Researcher: The target is a bacterial HPt domain-containing protein: MEAINNLRSLGDEGDDTFLREIITIYLEDTPLRIADLKKSFHDGDKALFTRSAHTIKGSSANVGSSRVRSIAEQIEQRSKVEPIAGLADLIKELDQAYAEASKRLASYQV

The starting design is a 73-residue minibinder: NKILRKIKKYLKRFLYLYEFFFAAFIDDDGPPPSSESDRRYYEESARRFERYVERFLRKFIREIREEIRRERQ

A model of the two together, with the target as the first chain:
């Protein structure tokens, strides 16, 4: 909730247009970043894998998707110190967390 | 000064939007670019950013012009 309030504070009083715009961008962009994460996992592209996790972490913090952020942070940190092949279960958890977050965030689009 | 306050608000929004699209490339702890996939990632982010920036700048210019007009009255 604090992240949503911060986004509201960047808009005009009583105008949630900027908040809704950022949430729309997040919901459009994050599936693409998760797809990049999965593609880089299958290709063994560690640099893109780490970068994709980093992006998901930062954007999720910005919209208050705390579980998505936490899992993305774990993926990023472990990808720096171990082979990414061992992170498949975290990617599955990320998918589940995003599905839950997207349902909550959809209420701000109406 | 109302004009300066509007400029500061739009600067904060712009930095927020820019970071949203480019944080993975500008944070100190991000990996360096190293692949064709990284180049495509950057280009996709830039295209999405360009789409939003045009609308953003038009709104910014319009609101600044309106505030200048109000202060001249």
């Amino acid at each position: 909730m604090e992240a949503i309030n911060n986004l509201r504070s960047l808009g005009d009083e009583g105008d949630d247009t900027f908040l809704r715009e950022i949430i729309t961008i997040y919901l459009e962009d994050t599936p693409l970043r998760i797809a990049d994460l999965k593609k880089s996992f299958h290709d063994g592209d560690k640099a893109l894998f780490t970068r994709s996790a980093h992006t998901i972490k930062g954007s999720s913090a910005n919209v208050g998707s705390s579980r998505v952020r936490s899992i993305a942070e774990q993926i990023e940190q472990r990808s720096k110190v171990e082979p990414i092949a061992g992170l498949a279960d975290l990617i599955k958890e990320l998918d589940q967390a995003y599905a839950e977050a997207s349902k909550r965030l959809a209420s701000y689009q109406v | 000064n109302k004009i300066l306050r509007k400029i500061k608000k739009y600067l904060k929004r712009f930095l927020y939007l820019y970071e949203f699209f480019f944080a993975a490339f500008i944070d100190d702890d991000g990996p360096p670019p190293s692949s064709e996939s990284d180049r495509r990632y950057y280009e996709e982010s830039a295209r999405r950013f360009e789409r939003y920036v045009e609308r953003f700048l038009r709104k910014f210019i319009r609101e600044i012009r309106e505030e200048i007009r109000r202060e001249r009255q």

How does it sit?

Modeller: Two helices and their connecting loop lie against a mostly helical surface. The first helix covers a hydrophobic patch including the target's Leu10, Phe18, Ile22 and Ile25. The loop passes target Arg51 and His54, and the second helix meets target Asp29, Arg33 and Leu48. All structures and outcomes here are computed rather than measured, with each effect drawn from comparing predicted interfaces.

Researcher: What about methionine in place of Lys9, leucine in place of Phe20 and glycine in place of Ala24?

Modeller: This variant is expected to enhance affinity and becomes the incumbent, the design to beat. Position 9 trades a salt bridge to target Asp12 for packing on Leu10 and Gly11. Leu20 keeps the target's Ile22, Ile25 and Ser59 but leaves Tyr26, while Gly24 adds a backbone hydrogen bond to target Thr55. Smaller residues may let the chain settle closer, though no substitution can be credited alone.

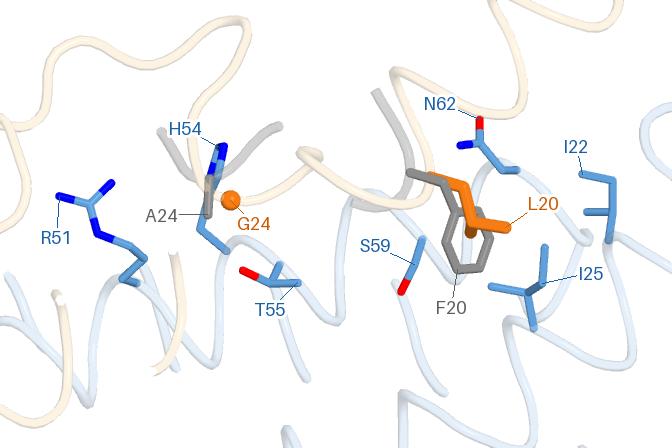
Leucine in place of Phe20 and glycine in place of Ala24 near target Ile22, Ile25, Arg51 and Thr55, with old side chains gray, new ones orange and target residues blue. Throughout, dashed lines are the polar contacts of just the one model drawn; the description keeps to bonds found in a majority of the models.

Researcher: And glycine in place of Tyr16, leucine in place of Phe25 and histidine in place of Arg48?

Modeller: They are expected to reduce affinity sharply, and the binder can no longer be placed reliably. In the incumbent, Tyr16 covers target Leu7, Leu10 and Phe18, Phe25 rests on target Arg51, and Arg48 pairs with target Glu28 and Asp29. Disturbing both helices and the loop together probably removes too much support.

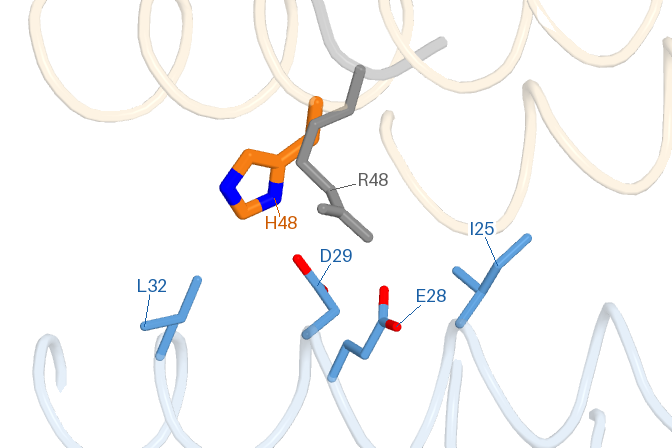
Histidine in place of Arg48, with target Glu28, Asp29 and Leu32.

Researcher: What does arginine in place of Glu19 do?

Modeller: It is expected to enhance affinity, so it is kept. Either side chain only grazes target Asn62 from the first helix, so local contacts don't explain the gain. Elsewhere, the binder's Asp29 forms a salt bridge with target Lys57, and its Pro31 meets target His54.

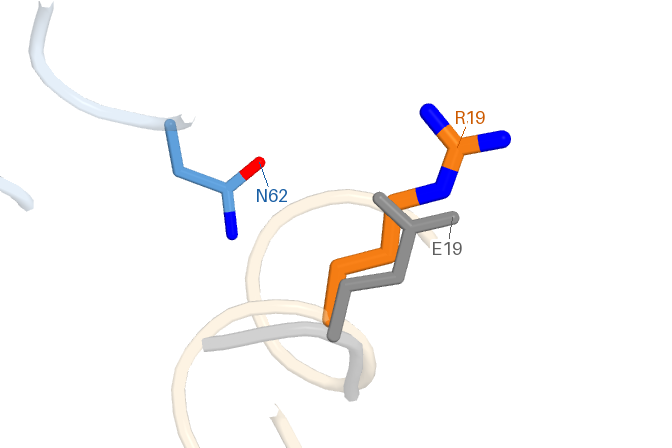
Arginine in place of Glu19, with target Asn62.

Researcher: How about aspartate in place of Ala23, in the loop?

Modeller: Expect reduced affinity, so alanine stays. Alanine nestles against the target's Thr55, Gly58 and Ser59, whereas aspartate hardly reaches the surface, and the loop's new contacts with Lys57 and His54 disappear. A carboxylate may be costly to bury in so close a fit.

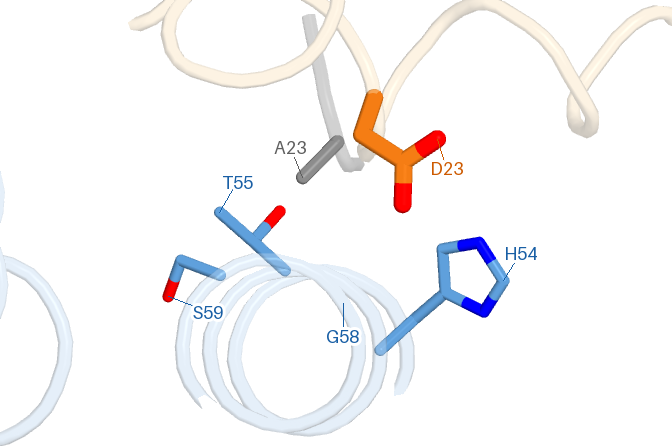
Aspartate in place of Ala23, with target Thr55, Gly58 and Ser59.

Researcher: And glutamate in place of Asp38?

Modeller: Enhanced affinity is expected, making this the incumbent. The second-helix residue keeps its salt bridge to target Arg51 and now also packs against Arg51 and Ala47. The extra methylene plausibly adds surface without sacrificing the charge pair. Next door, the binder's Ser37 gains a hydrogen bond to target Asp45.

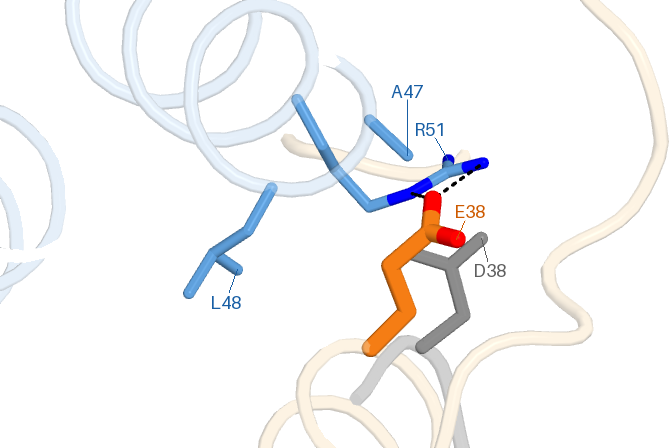
Glutamate in place of Asp38, with target Ala47, Leu48 and Arg51.

Researcher: What of histidine in place of Lys59?

Modeller: Predicted affinity is essentially unchanged, and lysine remains. Farther along the second helix, it just brushes target Thr17 and Glu21, so little seems lost when histidine makes no lasting contact.

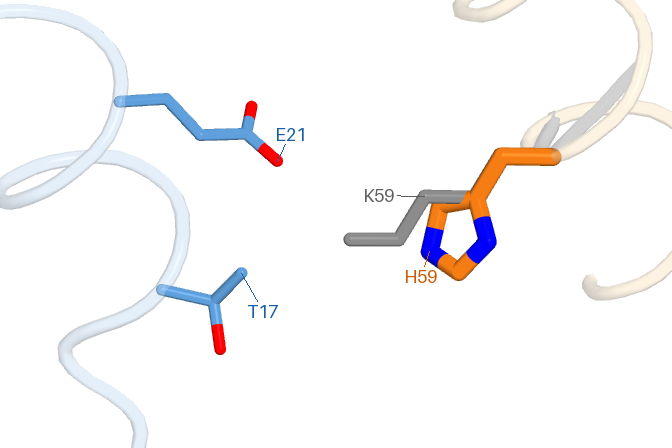
Histidine in place of Lys59, with target Thr17 and Glu21.

Researcher: Take valine in place of Tyr16, serine in place of Gly30 and histidine in place of Tyr52.

Modeller: The combination is expected to enhance affinity, and all three carry forward. Val16 keeps target Leu7 and Phe18 while exchanging Leu10 for Ile22, suggesting that a compact hydrophobe suffices. Ser30 skims the target from the loop, and His52 retains target Ile25 but loses tyrosine's hydrogen bond to Glu21. The binder's Phe21 backbone also gains a hydrogen bond to target Arg33, and its Asp27 one to His54. Which substitution matters most is unresolved.

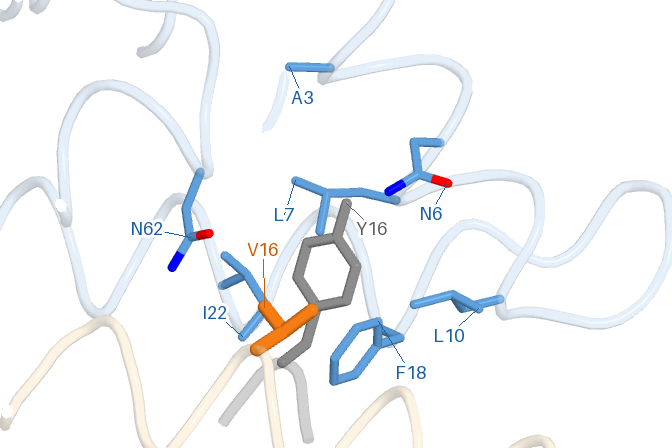
Valine in place of Tyr16, with target Leu7, Leu10, Phe18 and Ile22.

Researcher: What happens with tryptophan in place of Phe56?

Modeller: Affinity is expected to stay about level, so the incumbent stands. Phenylalanine has no persistent target contact from this second-helix position, while tryptophan reaches target Phe18 and Ile22 and hydrogen-bonds to Glu21. Why that brings no benefit is unclear.

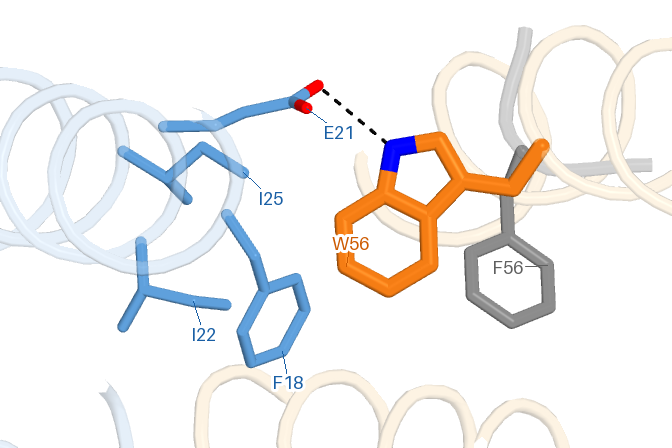
Tryptophan in place of Phe56, with target Phe18, Glu21 and Ile22.

Researcher: And serine in place of Ala23?

Modeller: No real change in affinity is expected, and alanine is retained. Serine still sits on target Gly58 and adds hydrogen bonds to His54 and the Thr55 backbone. Those may merely repay the cost of taking its hydroxyl out of water.

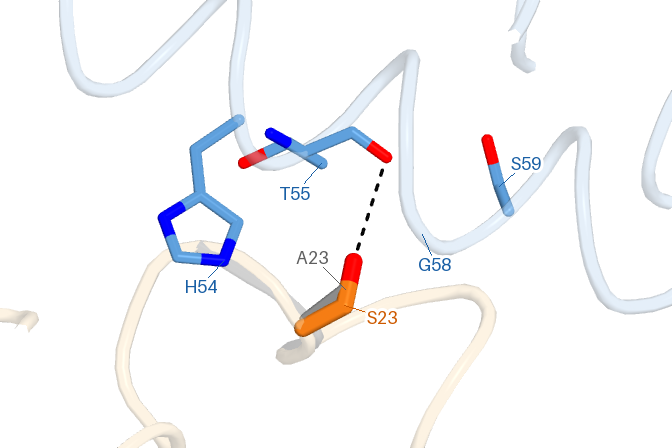
Serine in place of Ala23, with target His54, Thr55 and Gly58.

Researcher: What about tyrosine in place of Ala23?

Modeller: That is expected to reduce affinity and is set aside. The ring spreads beyond target Gly58 to Ser59 and Asn62, but the binder's Phe21 and Tyr41 both lose their hydrogen bonds to target Arg33. Its bulk may shift the binder at the expense of distant contacts.

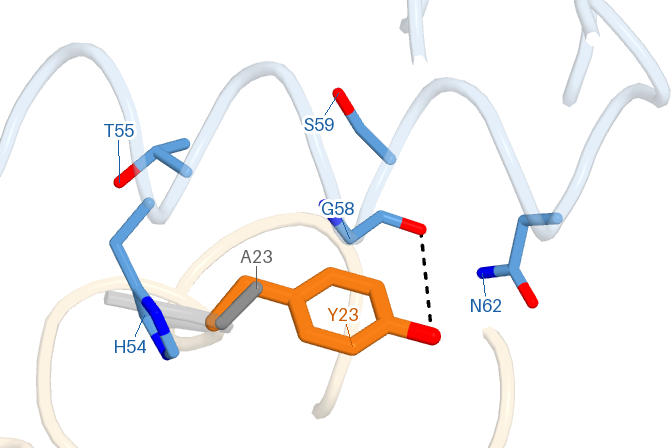
Tyrosine in place of Ala23, with target Gly58, Ser59 and Asn62.

Researcher: Consider tyrosine in place of Leu20, lysine in place of Gly24 and isoleucine in place of Tyr41.

Modeller: A large reduction in affinity is expected, so none is adopted. Tyr20 moves off target Ile22 toward Tyr26 and Asp29, and Lys24 loses the backbone hydrogen bond to target Thr55. On the second helix, Tyr41 hydrogen-bonds to target Arg33 and Thr55 and lies against Asp36, Leu48, Arg51 and Ser52; isoleucine keeps only Leu48. That lost reach is a likely contributor, though it isn't isolated.

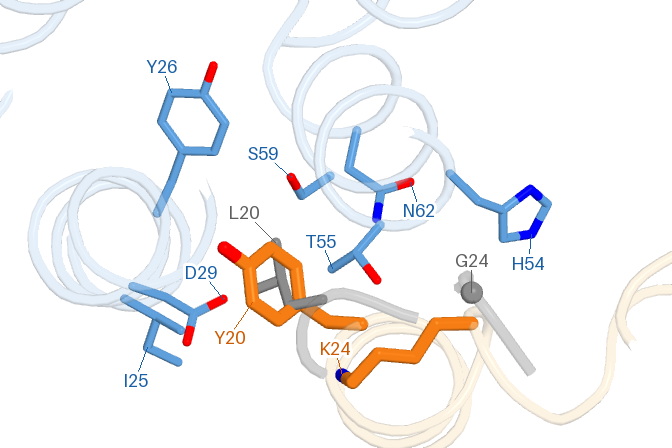
Tyrosine in place of Leu20 and lysine in place of Gly24, with target Ile25, Tyr26, Asp29 and Thr55.

Researcher: And phenylalanine in place of Leu20, aspartate in place of Glu38 and valine in place of Glu50?

Modeller: These are expected to reduce affinity greatly, leaving the incumbent in place. Phe20 adds target Tyr26 and Asp29 to leucine's contacts, yet the Phe21 and Tyr41 hydrogen bonds to target Arg33 vanish. Asp38 keeps the salt bridge but loses packing on target Ala47 and Leu48. Position 50 stays clear of the target either way. The two reversions are plausible causes, but valine could affect the binder's own helix.

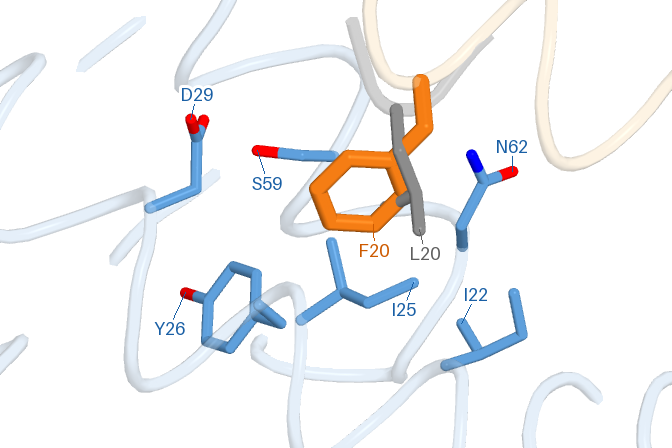
Phenylalanine in place of Leu20, with target Ile22, Ile25, Tyr26 and Asp29.

Researcher: What about glutamine in place of Leu17, arginine in place of Ser37 and glutamate in place of Tyr41?

Modeller: This variant is expected to reduce affinity and is dropped. Gln17 meets target Phe18, where leucine only skirted Ile22 and Ile25, and Arg37 pairs with target Asp43 and Asp45. Glu41 forms a salt bridge with target Arg33 but approaches the like-charged Asp36 and gives up Leu48, Arg51 and Ser52. The new charge pairs may not make up for the ring.

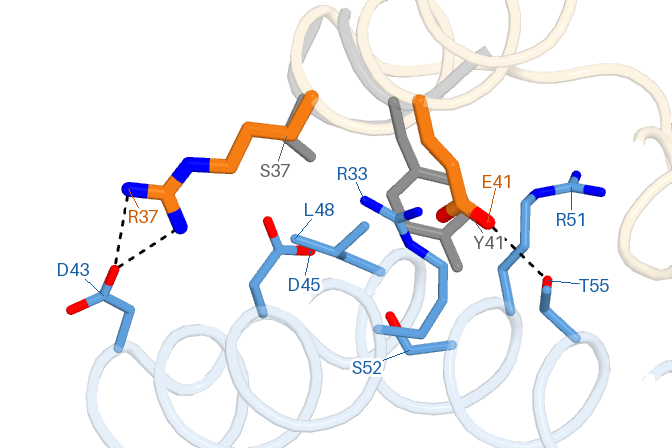
Glutamate in place of Tyr41 and arginine in place of Ser37, with target Arg33, Asp43, Asp45 and Leu48.

Researcher: And threonine in place of Ala23, aspartate in place of Pro31 and lysine in place of Ser37?

Modeller: Again the expectation is reduced affinity, and the incumbent holds. Thr23 adds contact with target His54 and Thr55, but neighbouring Gly24 loses its bond to Thr55, perhaps through crowding. Asp31 preserves proline's backbone bond to target Arg51. Lys37 swaps the hydrogen bond to target Asp45 for a salt bridge to Asp43, uncomfortably near the target's Lys39. Their separate effects are unknown.

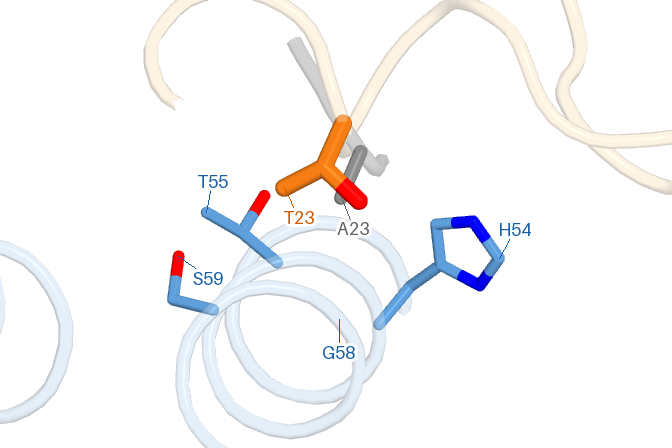
Threonine in place of Ala23, with target His54, Thr55 and Gly58.

Researcher: How does leucine in place of Val16 fare?

Modeller: It is expected to reduce affinity, so valine stays. Leucine keeps target Leu7 and Ile22 but loses Phe18, which both valine and tyrosine reach, and the Phe21 and Tyr41 bonds to target Arg33 go too. Shape seems to matter here as well as hydrophobicity.

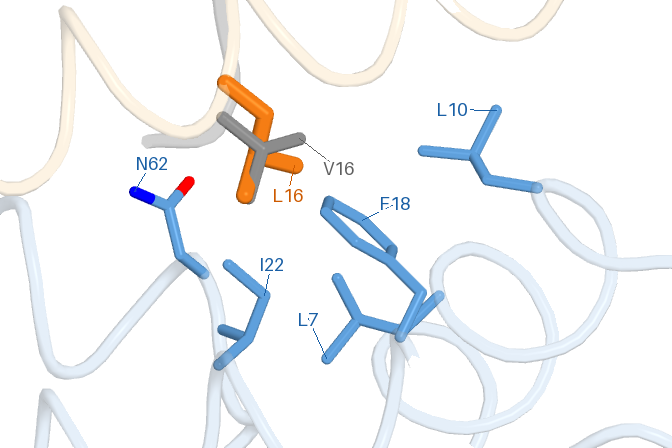
Leucine in place of Val16, with target Leu7, Phe18 and Ile22.

Researcher: What about histidine in place of Arg13, aspartate in place of Ser45 and glutamine in place of Arg48?

Modeller: Together they are expected to reduce affinity steeply, and none is kept. His13 loses arginine's packing and hydrogen bond to target Leu10, touching Phe18 and Glu21 instead. Asp45 turns serine's hydrogen bond with target Arg33 into a salt bridge, but Gln48 loses the one to target Asp29. The binder's Gly24 also releases target Arg51 and Thr55. Removing both arginines may loosen the whole arrangement.

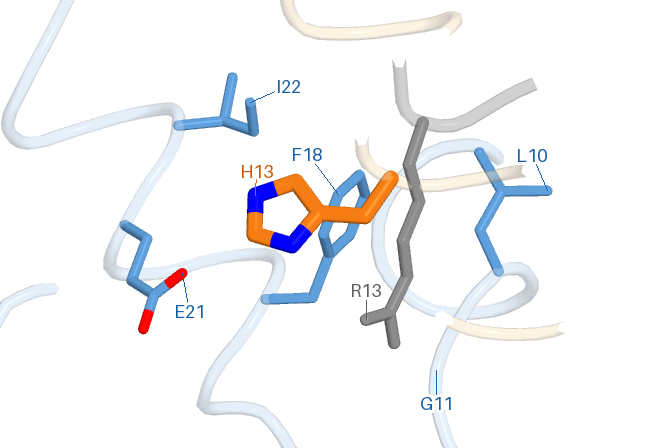
Histidine in place of Arg13, with target Leu10, Phe18 and Glu21.

Researcher: Which design comes out best overall?

Modeller: The one carrying Met9, Val16, Arg19, Leu20, Gly24, Ser30, Glu38 and His52, with a confidently modelled interface and predicted affinity far above the start: NKILRKIKMYLKRFLVLYRLFFAGFIDDDSPPPSSESERRYYEESARRFERHVERFLRKFIREIREEIRRERQ

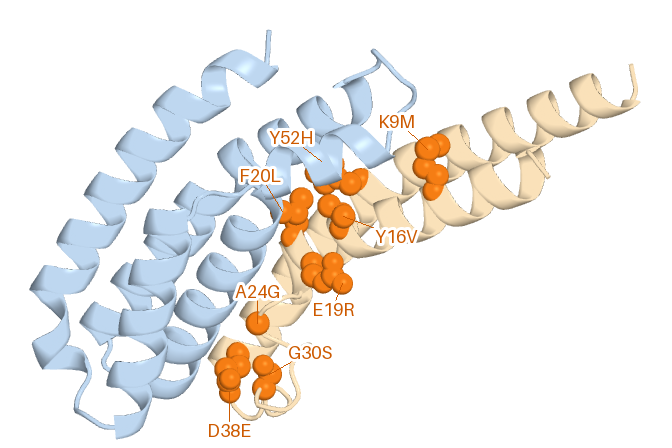
The final complex, with the target pale blue, the binder pale orange and side chains that differ from the start as orange spheres.

Researcher: So what does this target want from a binder?

Modeller: For its hydrophobic patch, the predictions favor valine over leucine at binder position 16 and Leu20 over an aromatic, with Met9 and Arg13 covering target Leu10. In the loop they favor alanine or serine at 23, and Gly24 with its backbone bonded to target Arg51 and Thr55. On the second helix they favor Tyr41 spanning target Arg33 to Thr55, glutamate at 38 for Arg51, and arginine at 48 for Asp29. Support for positions 9, 13, 20, 24, 41 and 48 comes only from combined substitutions.

They disfavor aspartate or tyrosine at 23, and variants that give up Tyr41 or Arg48. Extra contacts alone are a poor guide, especially when the hydrogen bonds to target Arg33 are lost in exchange.